Tracing changes in a nanobody against a VRR-NUC domain protein

The target was a VRR-NUC domain-containing protein from Hyphomicrobiales: MERTKETDIQRAICDYLALKGYFFWRQNTGGMFREGRYFSLPKYSMRGIPDIILIKGGRFIGIEVKNKTGKLSPHQADFARECVKNGGDYIVAKSIDDVQAAGL

The starting nanobody, numbered sequentially along its chain, was: DVQLVESGGGLVQPGGSLRLSCAASGRTSLLKATGWFRQAPGKAREFVVAIGRDGSTKDAVSLEGRFTISRDNAKNTVYLQINSLRPEDTAVYYCASGAYFDDEEASSEDVYLYWGQGTLVTVSS

Predicted structure:
């Protein structure tokens, strides 16, 4: 239920970003399994990467999509802190309104 | 990019009151939660109180309601009113902001992305 709802929100946000002409892509956050097989994460891979990554004016902007009750996992919280520490923006978006409020 | 600046600290007598301010600047629309933490000399930093953009609040239970948080959206400022001050309230008070508010997570430093430099409150007998 909640995963389906987040998927709908994510698609709506991506459609909005595409309409505005932003440079972004969807990040595969479920890359532990491919083609029915489990894969170990490569050396130097990072957990907690946002669902959507956008670059605007040379700035990294991570957009983590959550439904109304969704919370950041520990890996996502760690990523968010490192992202901000290193000059990026981190947005938790529960709707298109949150994306627009961030100035996008 | 986002900057938080605390103010309002100082020397007060036991039983007094202070109001601390946390002024936010920069991309303040990214801030969905603001919390206050404090660190007494020689101790770990501890949670005091937090407020979400919708006005929801979470207090540290041990503080017995003496700490009240409020927000002025027009000034991008969050306030901490401290009443009935005691010597054990002596600490550096930090404001911090995060990208979402959740009352179960609000006491964890892990969810706060931006931190102020702190303002010293000294309660002397």
């Amino acid at each position: 239920m909640e995963r389906t709802k987040e998927t709908d929100i994510q698609r709506a946000i991506c459609d909005y970003l595409a309409l505005k002409g932003y440079f972004f892509w969807r990040q595969n956050t479920g890359g532990m399994f491919r083609e029915g097989r489990y894969f170990s994460l490569p050396k130097y891979s990072m957990r907690g990467i946002p669902d959507i990554i956008l670059i605007k004016g040379g700035r990294f902007i991570g957009i983590e999509v959550k439904n109304k009750t969704g919370k950041l996992s520990p890996h996502q919280a760690d990523f968010a802190r490192e992202c901000v520490k290193n000059g990026g923006d981190y947005i938790v978006a529960k709707s298109i309104d949150d994306v627009q409020a961030a100035g996008l | 990019d986002v900057q938080l600046v605390e103010s309002g600290g100082g020397l007060v007598q036991p039983g007094g009151s202070l109001r601390l301010s946390c002024a936010a600047s920069g991309r303040t629309s990214l801030l969905k939660a603001t919390g206050w933490f404090r660190q007494a000399p020689g101790k770990a930093r501890e949670f005091v109180v937090a407020i979400g953009r919708d006005g929801s609040t979470k207090d540290a239970v041990s503080l017995e309601g003496r700490f009240t948080i409020s927000r002025d959206n027009a000034k991008n400022t969050v306030y901490l009113q401290i009443n009935s001050l005691r010597p054990e309230d002596t600490a550096v008070y930090y404001c911090a902001s995060g990208a979402y508010f959740d009352d179960e997570e609000a006491s964890s430093e892990d969810v706060y992305l931006y931190w102020g430099q702190g303002t010293l409150v000294t309660v002397s007998s």

All structures and binding outcomes described here were computed, not measured.

The first trial was D110E, in the binder's CDR3. Asp110 lay against Arg81 on a target helix, forming a salt bridge through its side chain and a hydrogen bond through its backbone. Incorporating D110E was predicted to leave affinity about the same, so the parent sequence stood. Glutamate kept the packing and the backbone bond but lost the salt bridge, which suggested that the charge pairing counted for little.

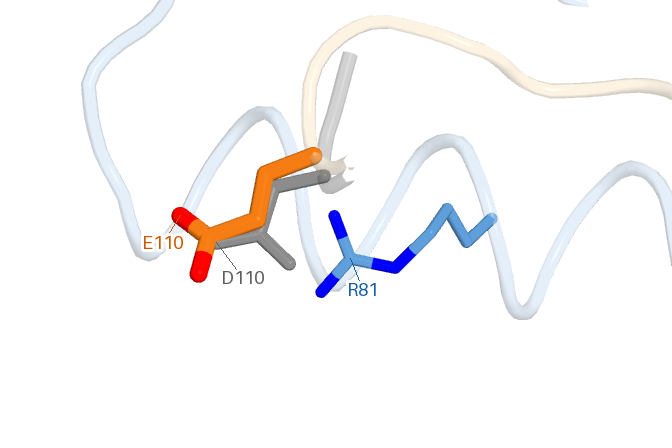
Close-up of D110E beside target Arg81, with the old side chain in gray, the new one in orange and the target in blue. These views use one predicted model apiece and draw its polar contacts as dashes; the text follows the consensus of the predictions, so the two can differ.

L113E changed a CDR3 leucine that nestled among the target's Ala80, Arg81, Val84 and Tyr90. In a word, the prediction was worse, and the change was dropped. The binder could no longer be placed with confidence. Despite the arginine, this patch is largely nonpolar, and a carboxylate would probably give up its water there for little return.

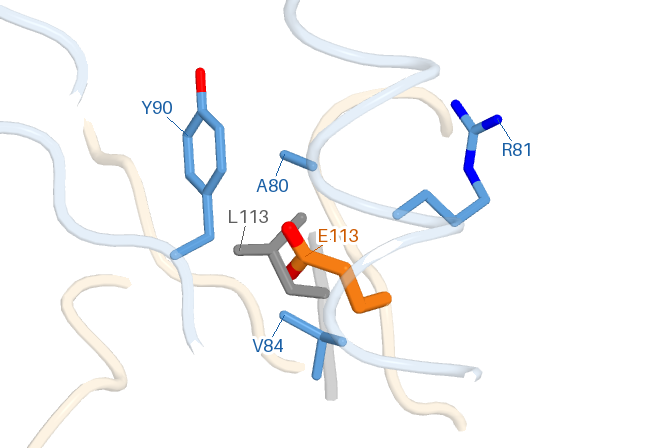
Close-up of L113E with target Ala80, Arg81, Val84 and Tyr90.

Y100F removed the hydroxyl from a CDR3 tyrosine that rested on the target's Lys71, Leu72 and Val92 and hydrogen-bonded to the Leu72 backbone. It was expected to weaken binding and was not kept. No reliable binding geometry emerged. Phenylalanine offers the same ring but no side-chain hydrogen bond, so the hydroxyl may have been what fixed the ring against this target loop.

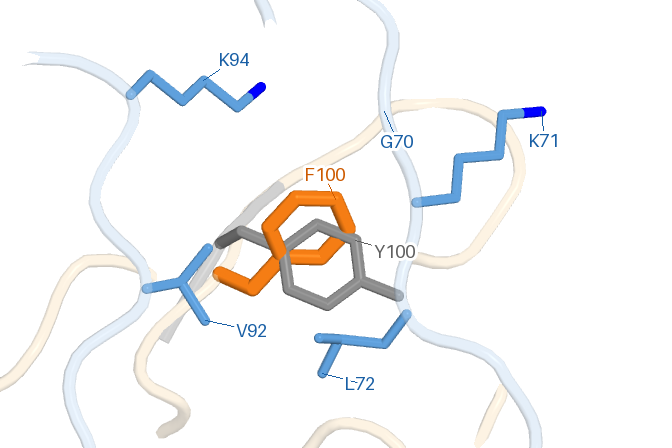
Close-up of Y100F with target Lys71, Leu72, Val92 and their neighbors.

In CDR1, K32R replaced a lysine that formed a salt bridge with Asp98 on a target helix. The binder's predicted grip tightened greatly, and this became the parent sequence. Arginine preserved the salt bridge and also hydrogen-bonded to the Asp98 backbone, while the binder's Ser29 gained packing and a hydrogen bond at target Ala102. The broad guanidinium group can engage a carboxylate and a carbonyl together, and that probably seated CDR1 more firmly along the helix.

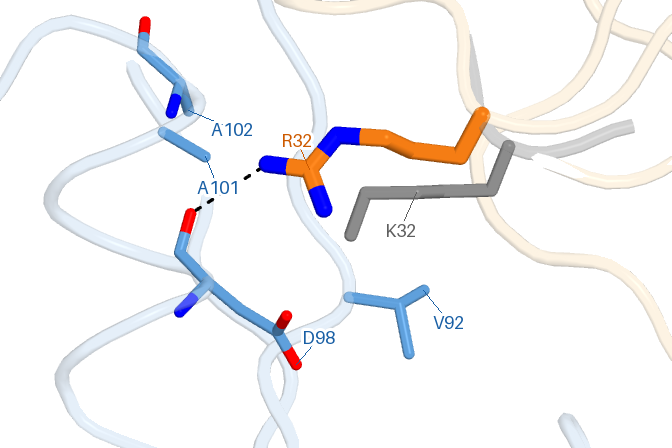
Close-up of K32R with target Val92, Asp98, Ala101 and Ala102.

D110E was then tried on the Arg32 background, where Asp110 held target Arg81 only through a backbone hydrogen bond. Incorporating it made no real difference to predicted affinity, and aspartate stayed. Glutamate made the same bond, as one would expect of a contact that does not involve the binder's side chain.

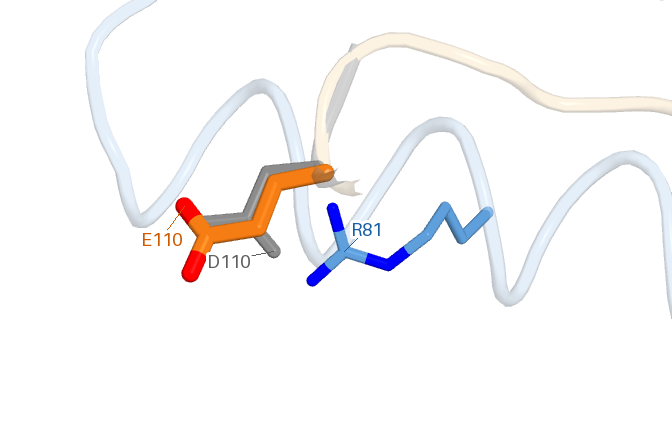
Close-up of D110E with target Arg81.

R32H exchanged the arginine that held target Asp98 by both side chain and backbone. The computed verdict was far worse, so arginine remained. The model found no convincing way to dock this variant. Histidine is shorter than lysine or arginine and mostly uncharged at neutral pH, so it likely lacked both the reach and the charge to pair with Asp98.

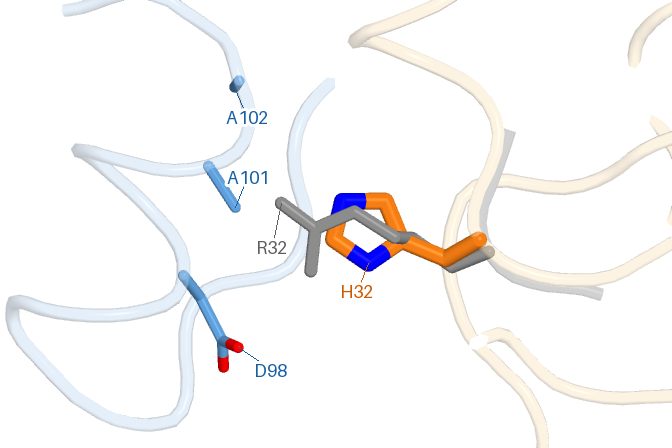
Close-up of R32H with target Asp98, Ala101 and Ala102.

R27Y altered a CDR1 arginine that formed a salt bridge with Asp89 on a target strand and leaned against target Arg59, despite their like charges. It was expected to weaken binding severely and was set aside. The complex had no trustworthy arrangement. Tyrosine would remove the repulsion from Arg59, but losing the salt bridge and fitting in a rigid ring apparently cost much more.

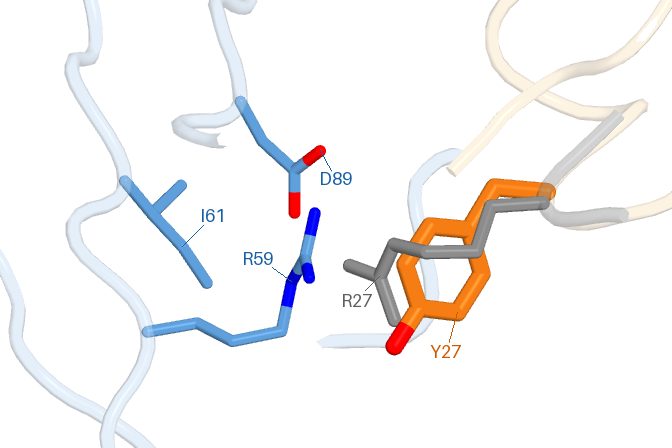
Close-up of R27Y with target Arg59, Ile61 and Asp89.

Y112F changed a CDR3 tyrosine that only grazed target Arg81. The modelled grip loosened, and the parent sequence was retained. Phenylalanine made no lasting contact with the target. Elsewhere on the binder, Glu105 gained a salt bridge to target Lys71, but Asp110 lost its backbone bond to Arg81. These knock-on effects hinted that the tyrosine, hydroxyl included, helped shape CDR3.

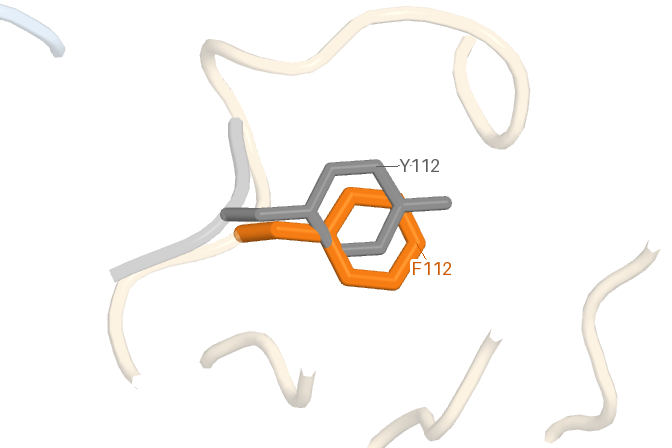
Close-up of Y112F, with no target residue near enough to be drawn.

E105K reversed the charge of a CDR3 glutamate lying against Lys71 in the target loop. Incorporating it was predicted to reduce affinity, and it was not carried forward. The new lysine had no steady contact with the target, and the binder's Arg27 also came off target Arg59. Repulsion from Lys71 was the simplest explanation for the local loss, though it did not readily account for the shift in CDR1.

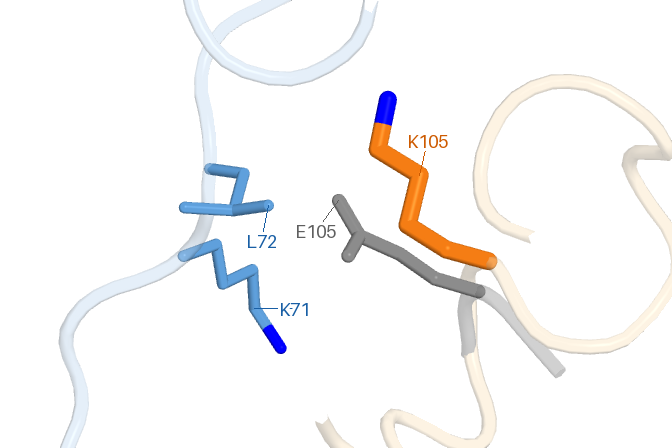
Close-up of E105K with target Lys71 and Leu72.

R27K put a different positive residue in place of the arginine that bridged to target Asp89 and rested on Arg59. Summed up in a word, the forecast was worse, and Arg27 stayed. Lysine reproduced both interactions, including the close approach of like charges, so the contacts did not explain the decline. Perhaps the flat guanidinium pairs better with Asp89. Lysine did cost less than tyrosine, consistent with charge supplying part of what this position needed.

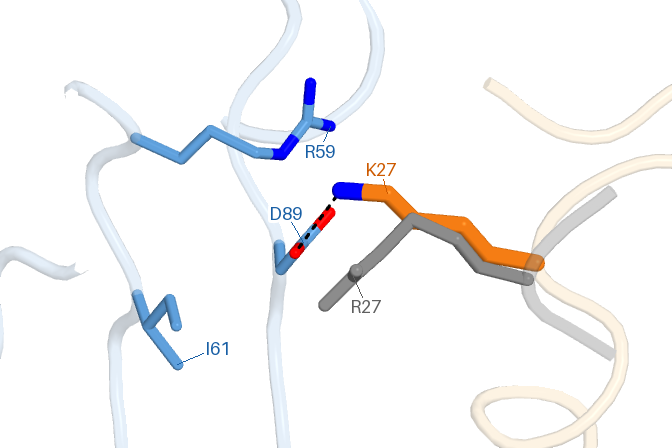
Close-up of R27K with target Arg59, Ile61 and Asp89.

S108N changed a CDR3 serine that had no persistent contact with the target. It was expected to improve binding, and it joined K32R in the parent sequence. Asparagine also stayed clear of the target, but the binder's Glu104 now packed against target Lys71, and Asp110 against target Arg81. The benefit was presumably indirect, with asparagine favoring a loop shape that presented those residues better.

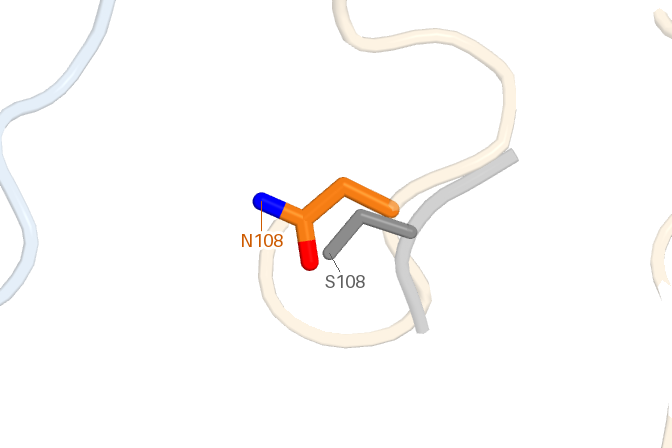
Close-up of S108N, with no target residue near enough to be drawn.

S29T added a methyl group to the CDR1 serine that touched target Ala102 and hydrogen-bonded to its backbone. The predicted grip stayed much as it was, and serine was kept. Threonine made the same contacts. There seemed to be room for the methyl at this end of the helix, but nothing to gain from it.

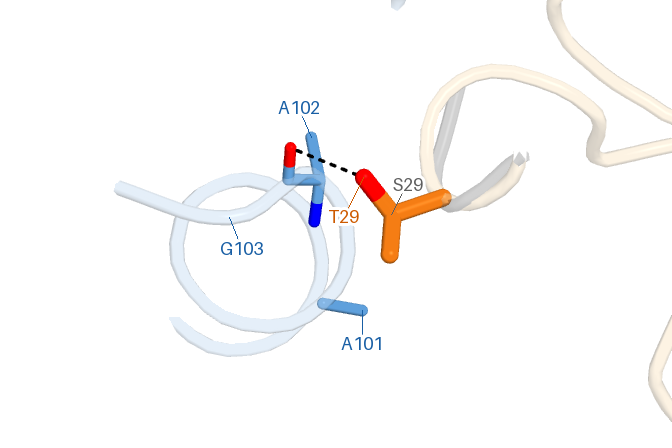
Close-up of S29T with target Ala101, Ala102 and Gly103.

Y114L replaced a CDR3 tyrosine that lay on target Val84. Incorporating it cut predicted affinity sharply, and it was discarded. Leucine still touched Val84, but the binder shifted. Its Arg53 picked up a salt bridge to target Asp98 and packing on Ala101, and its Glu105 bridged to Lys71. Meanwhile its Leu30 left target Asp89, and its Asp102 and Glu104 stopped packing on Lys71. The tyrosine probably helped set the docking angle, and the new salt bridges did not make up for disturbing it.

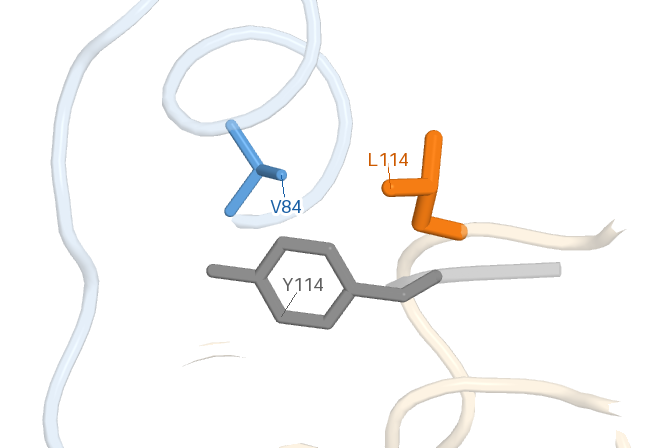
Close-up of Y114L with target Val84.

D102H changed a CDR3 aspartate that sat against target Lys71. The prediction, in a word, was neutral, leaving the parent sequence unchanged. Histidine kept that packing and added a hydrogen bond to the backbone of target Thr69. The binder's Ala99 gained contact with target Tyr90, while its Glu104 lost packing on Lys71. The gains and losses seemed to cancel, and a negative charge was evidently not essential here.

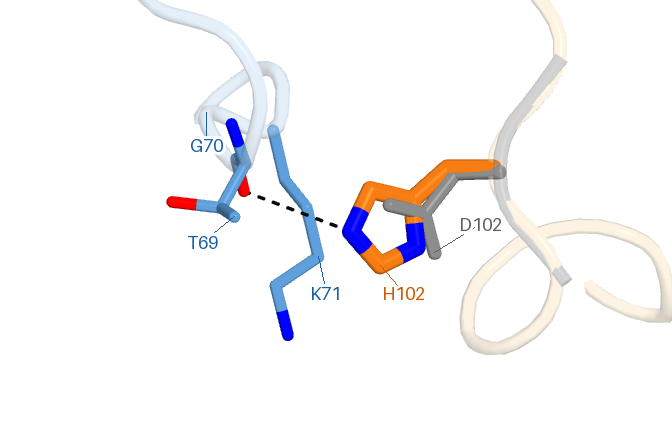
Close-up of D102H with target Thr69, Gly70 and Lys71.

Y100F was revisited with Arg32 and Asn108 in place, the tyrosine still contacting target Lys71, Leu72 and Val92 and bonding to the Leu72 backbone. It was again expected to weaken binding, and tyrosine stayed. This time the complex could be read. The ring remained on Leu72 and Val92, but the hydrogen bond and Lys71 contact were gone, and the binder's Asp102 also lost Lys71. That supported the idea that the hydroxyl tied this stretch of CDR3 to the target loop.

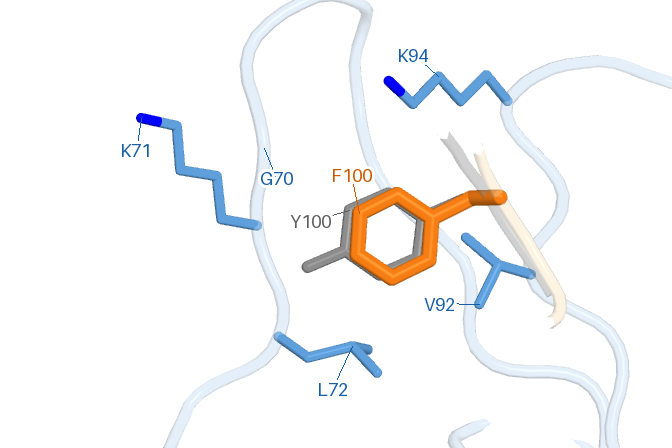
Close-up of Y100F with target Lys71, Leu72, Val92 and their neighbors.

Y100E put an acid in place of the same tyrosine, with its ring on target Lys71, Leu72 and Val92 and its bond to the Leu72 backbone. The computed grip loosened drastically, and the change was rejected. Glutamate touched Val92 and found a salt bridge with target Lys94, but abandoned Lys71 and Leu72. Losing the hydroxyl alone had hurt, and losing the ring as well hurt more, so both probably contributed in ways an exposed salt bridge could not replace.

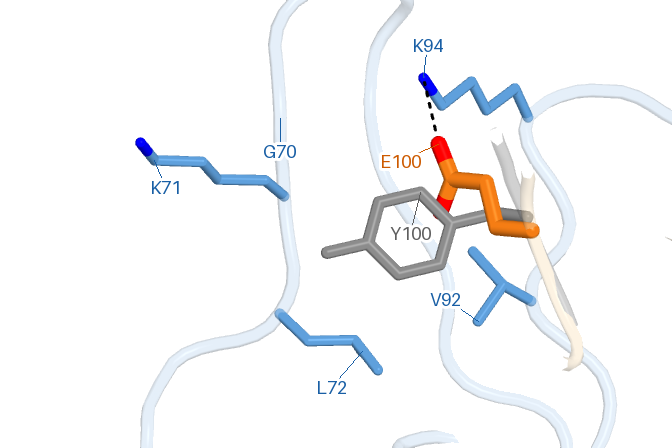
Close-up of Y100E with target Lys71, Leu72, Val92 and Lys94 among the residues drawn.

S29M introduced a long nonpolar side chain where serine packed and hydrogen-bonded at target Ala102. Incorporating it was predicted to reduce affinity greatly, so Ser29 remained. The binder docked differently, and methionine had no stable contact with the target. Since threonine had been tolerated, the likely trouble was too much bulk, the missing hydroxyl, or both.

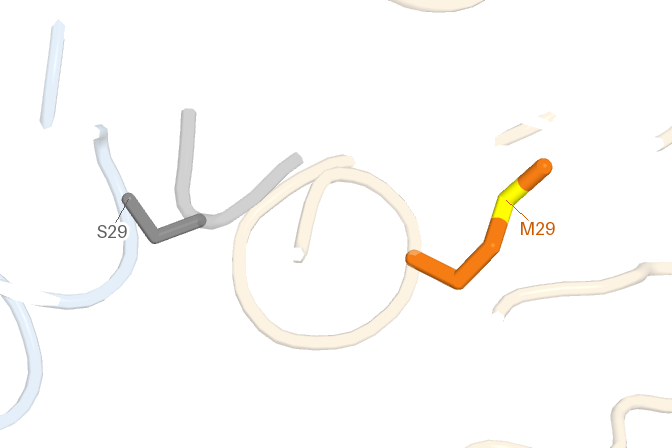
Close-up of S29M with the old binder laid onto the new pose and no target residue near enough to be drawn.

Y112L swapped leucine for the CDR3 tyrosine that brushed target Arg81. The modelled result was far worse, and the parent sequence stood. Leucine brushed Arg81 just as lightly, and the binder's Phe101 gained contact with target Asp98. However, its Arg32 lost both the salt bridge and the hydrogen bond to Asp98, and its Asp102 left target Lys71. Taken with the milder loss from phenylalanine, this suggested that the tyrosine braced the binding loops and that its ring did much of that work.

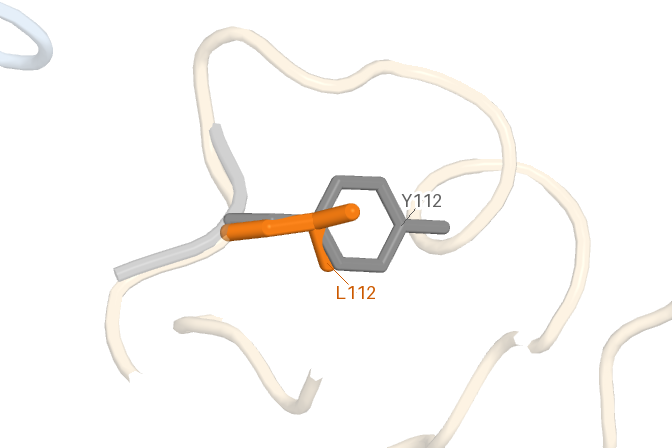
Close-up of Y112L, with no target residue near enough to be drawn.

The best design overall carried K32R/S108N. It was predicted to bind far better than the starting nanobody, although its modelled interface was only moderately certain.

Its sequence was: DVQLVESGGGLVQPGGSLRLSCAASGRTSLLRATGWFRQAPGKAREFVVAIGRDGSTKDAVSLEGRFTISRDNAKNTVYLQINSLRPEDTAVYYCASGAYFDDEEASNEDVYLYWGQGTLVTVSS

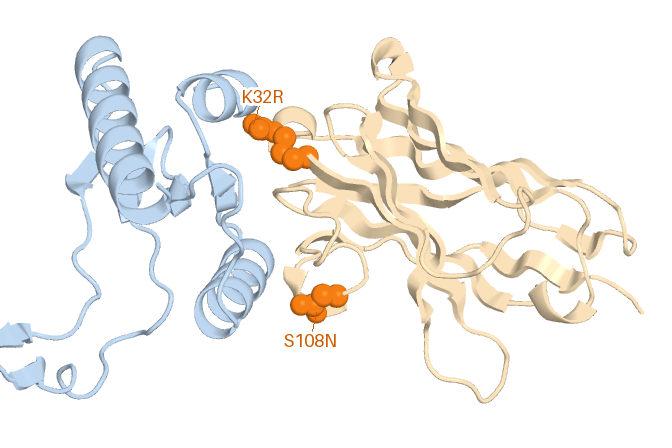
The whole final complex, with the target in pale blue, the binder in pale orange and the side chains changed by K32R/S108N as orange spheres.

For this target, the predictions favored a CDR1 with arginine at position 32, engaging both the side chain and backbone of target Asp98, and arginine at 27, pairing with target Asp89. Between them, position 29 suited a small hydroxyl-bearing residue against target Ala102. In CDR3 they favored tyrosine at 100 for the target's Lys71, Leu72 and Val92, nonpolar leucine at 113 for the patch around Ala80, Val84 and Tyr90, tyrosine at 114 over Val84, and glutamate at 105 beside Lys71. Tyr112 and Asn108 were preferred too, probably for shaping the binder, while position 102 accepted histidine and 110 either acid.

The predictions argued against acids at binder positions 100 and 113, lysine at 105, a long nonpolar residue at 29, and trading the arginines at 27 and 32 or the tyrosines at 100, 112 and 114 even for similar residues. New salt bridges were a poor guide, since several appeared in designs predicted to bind less well.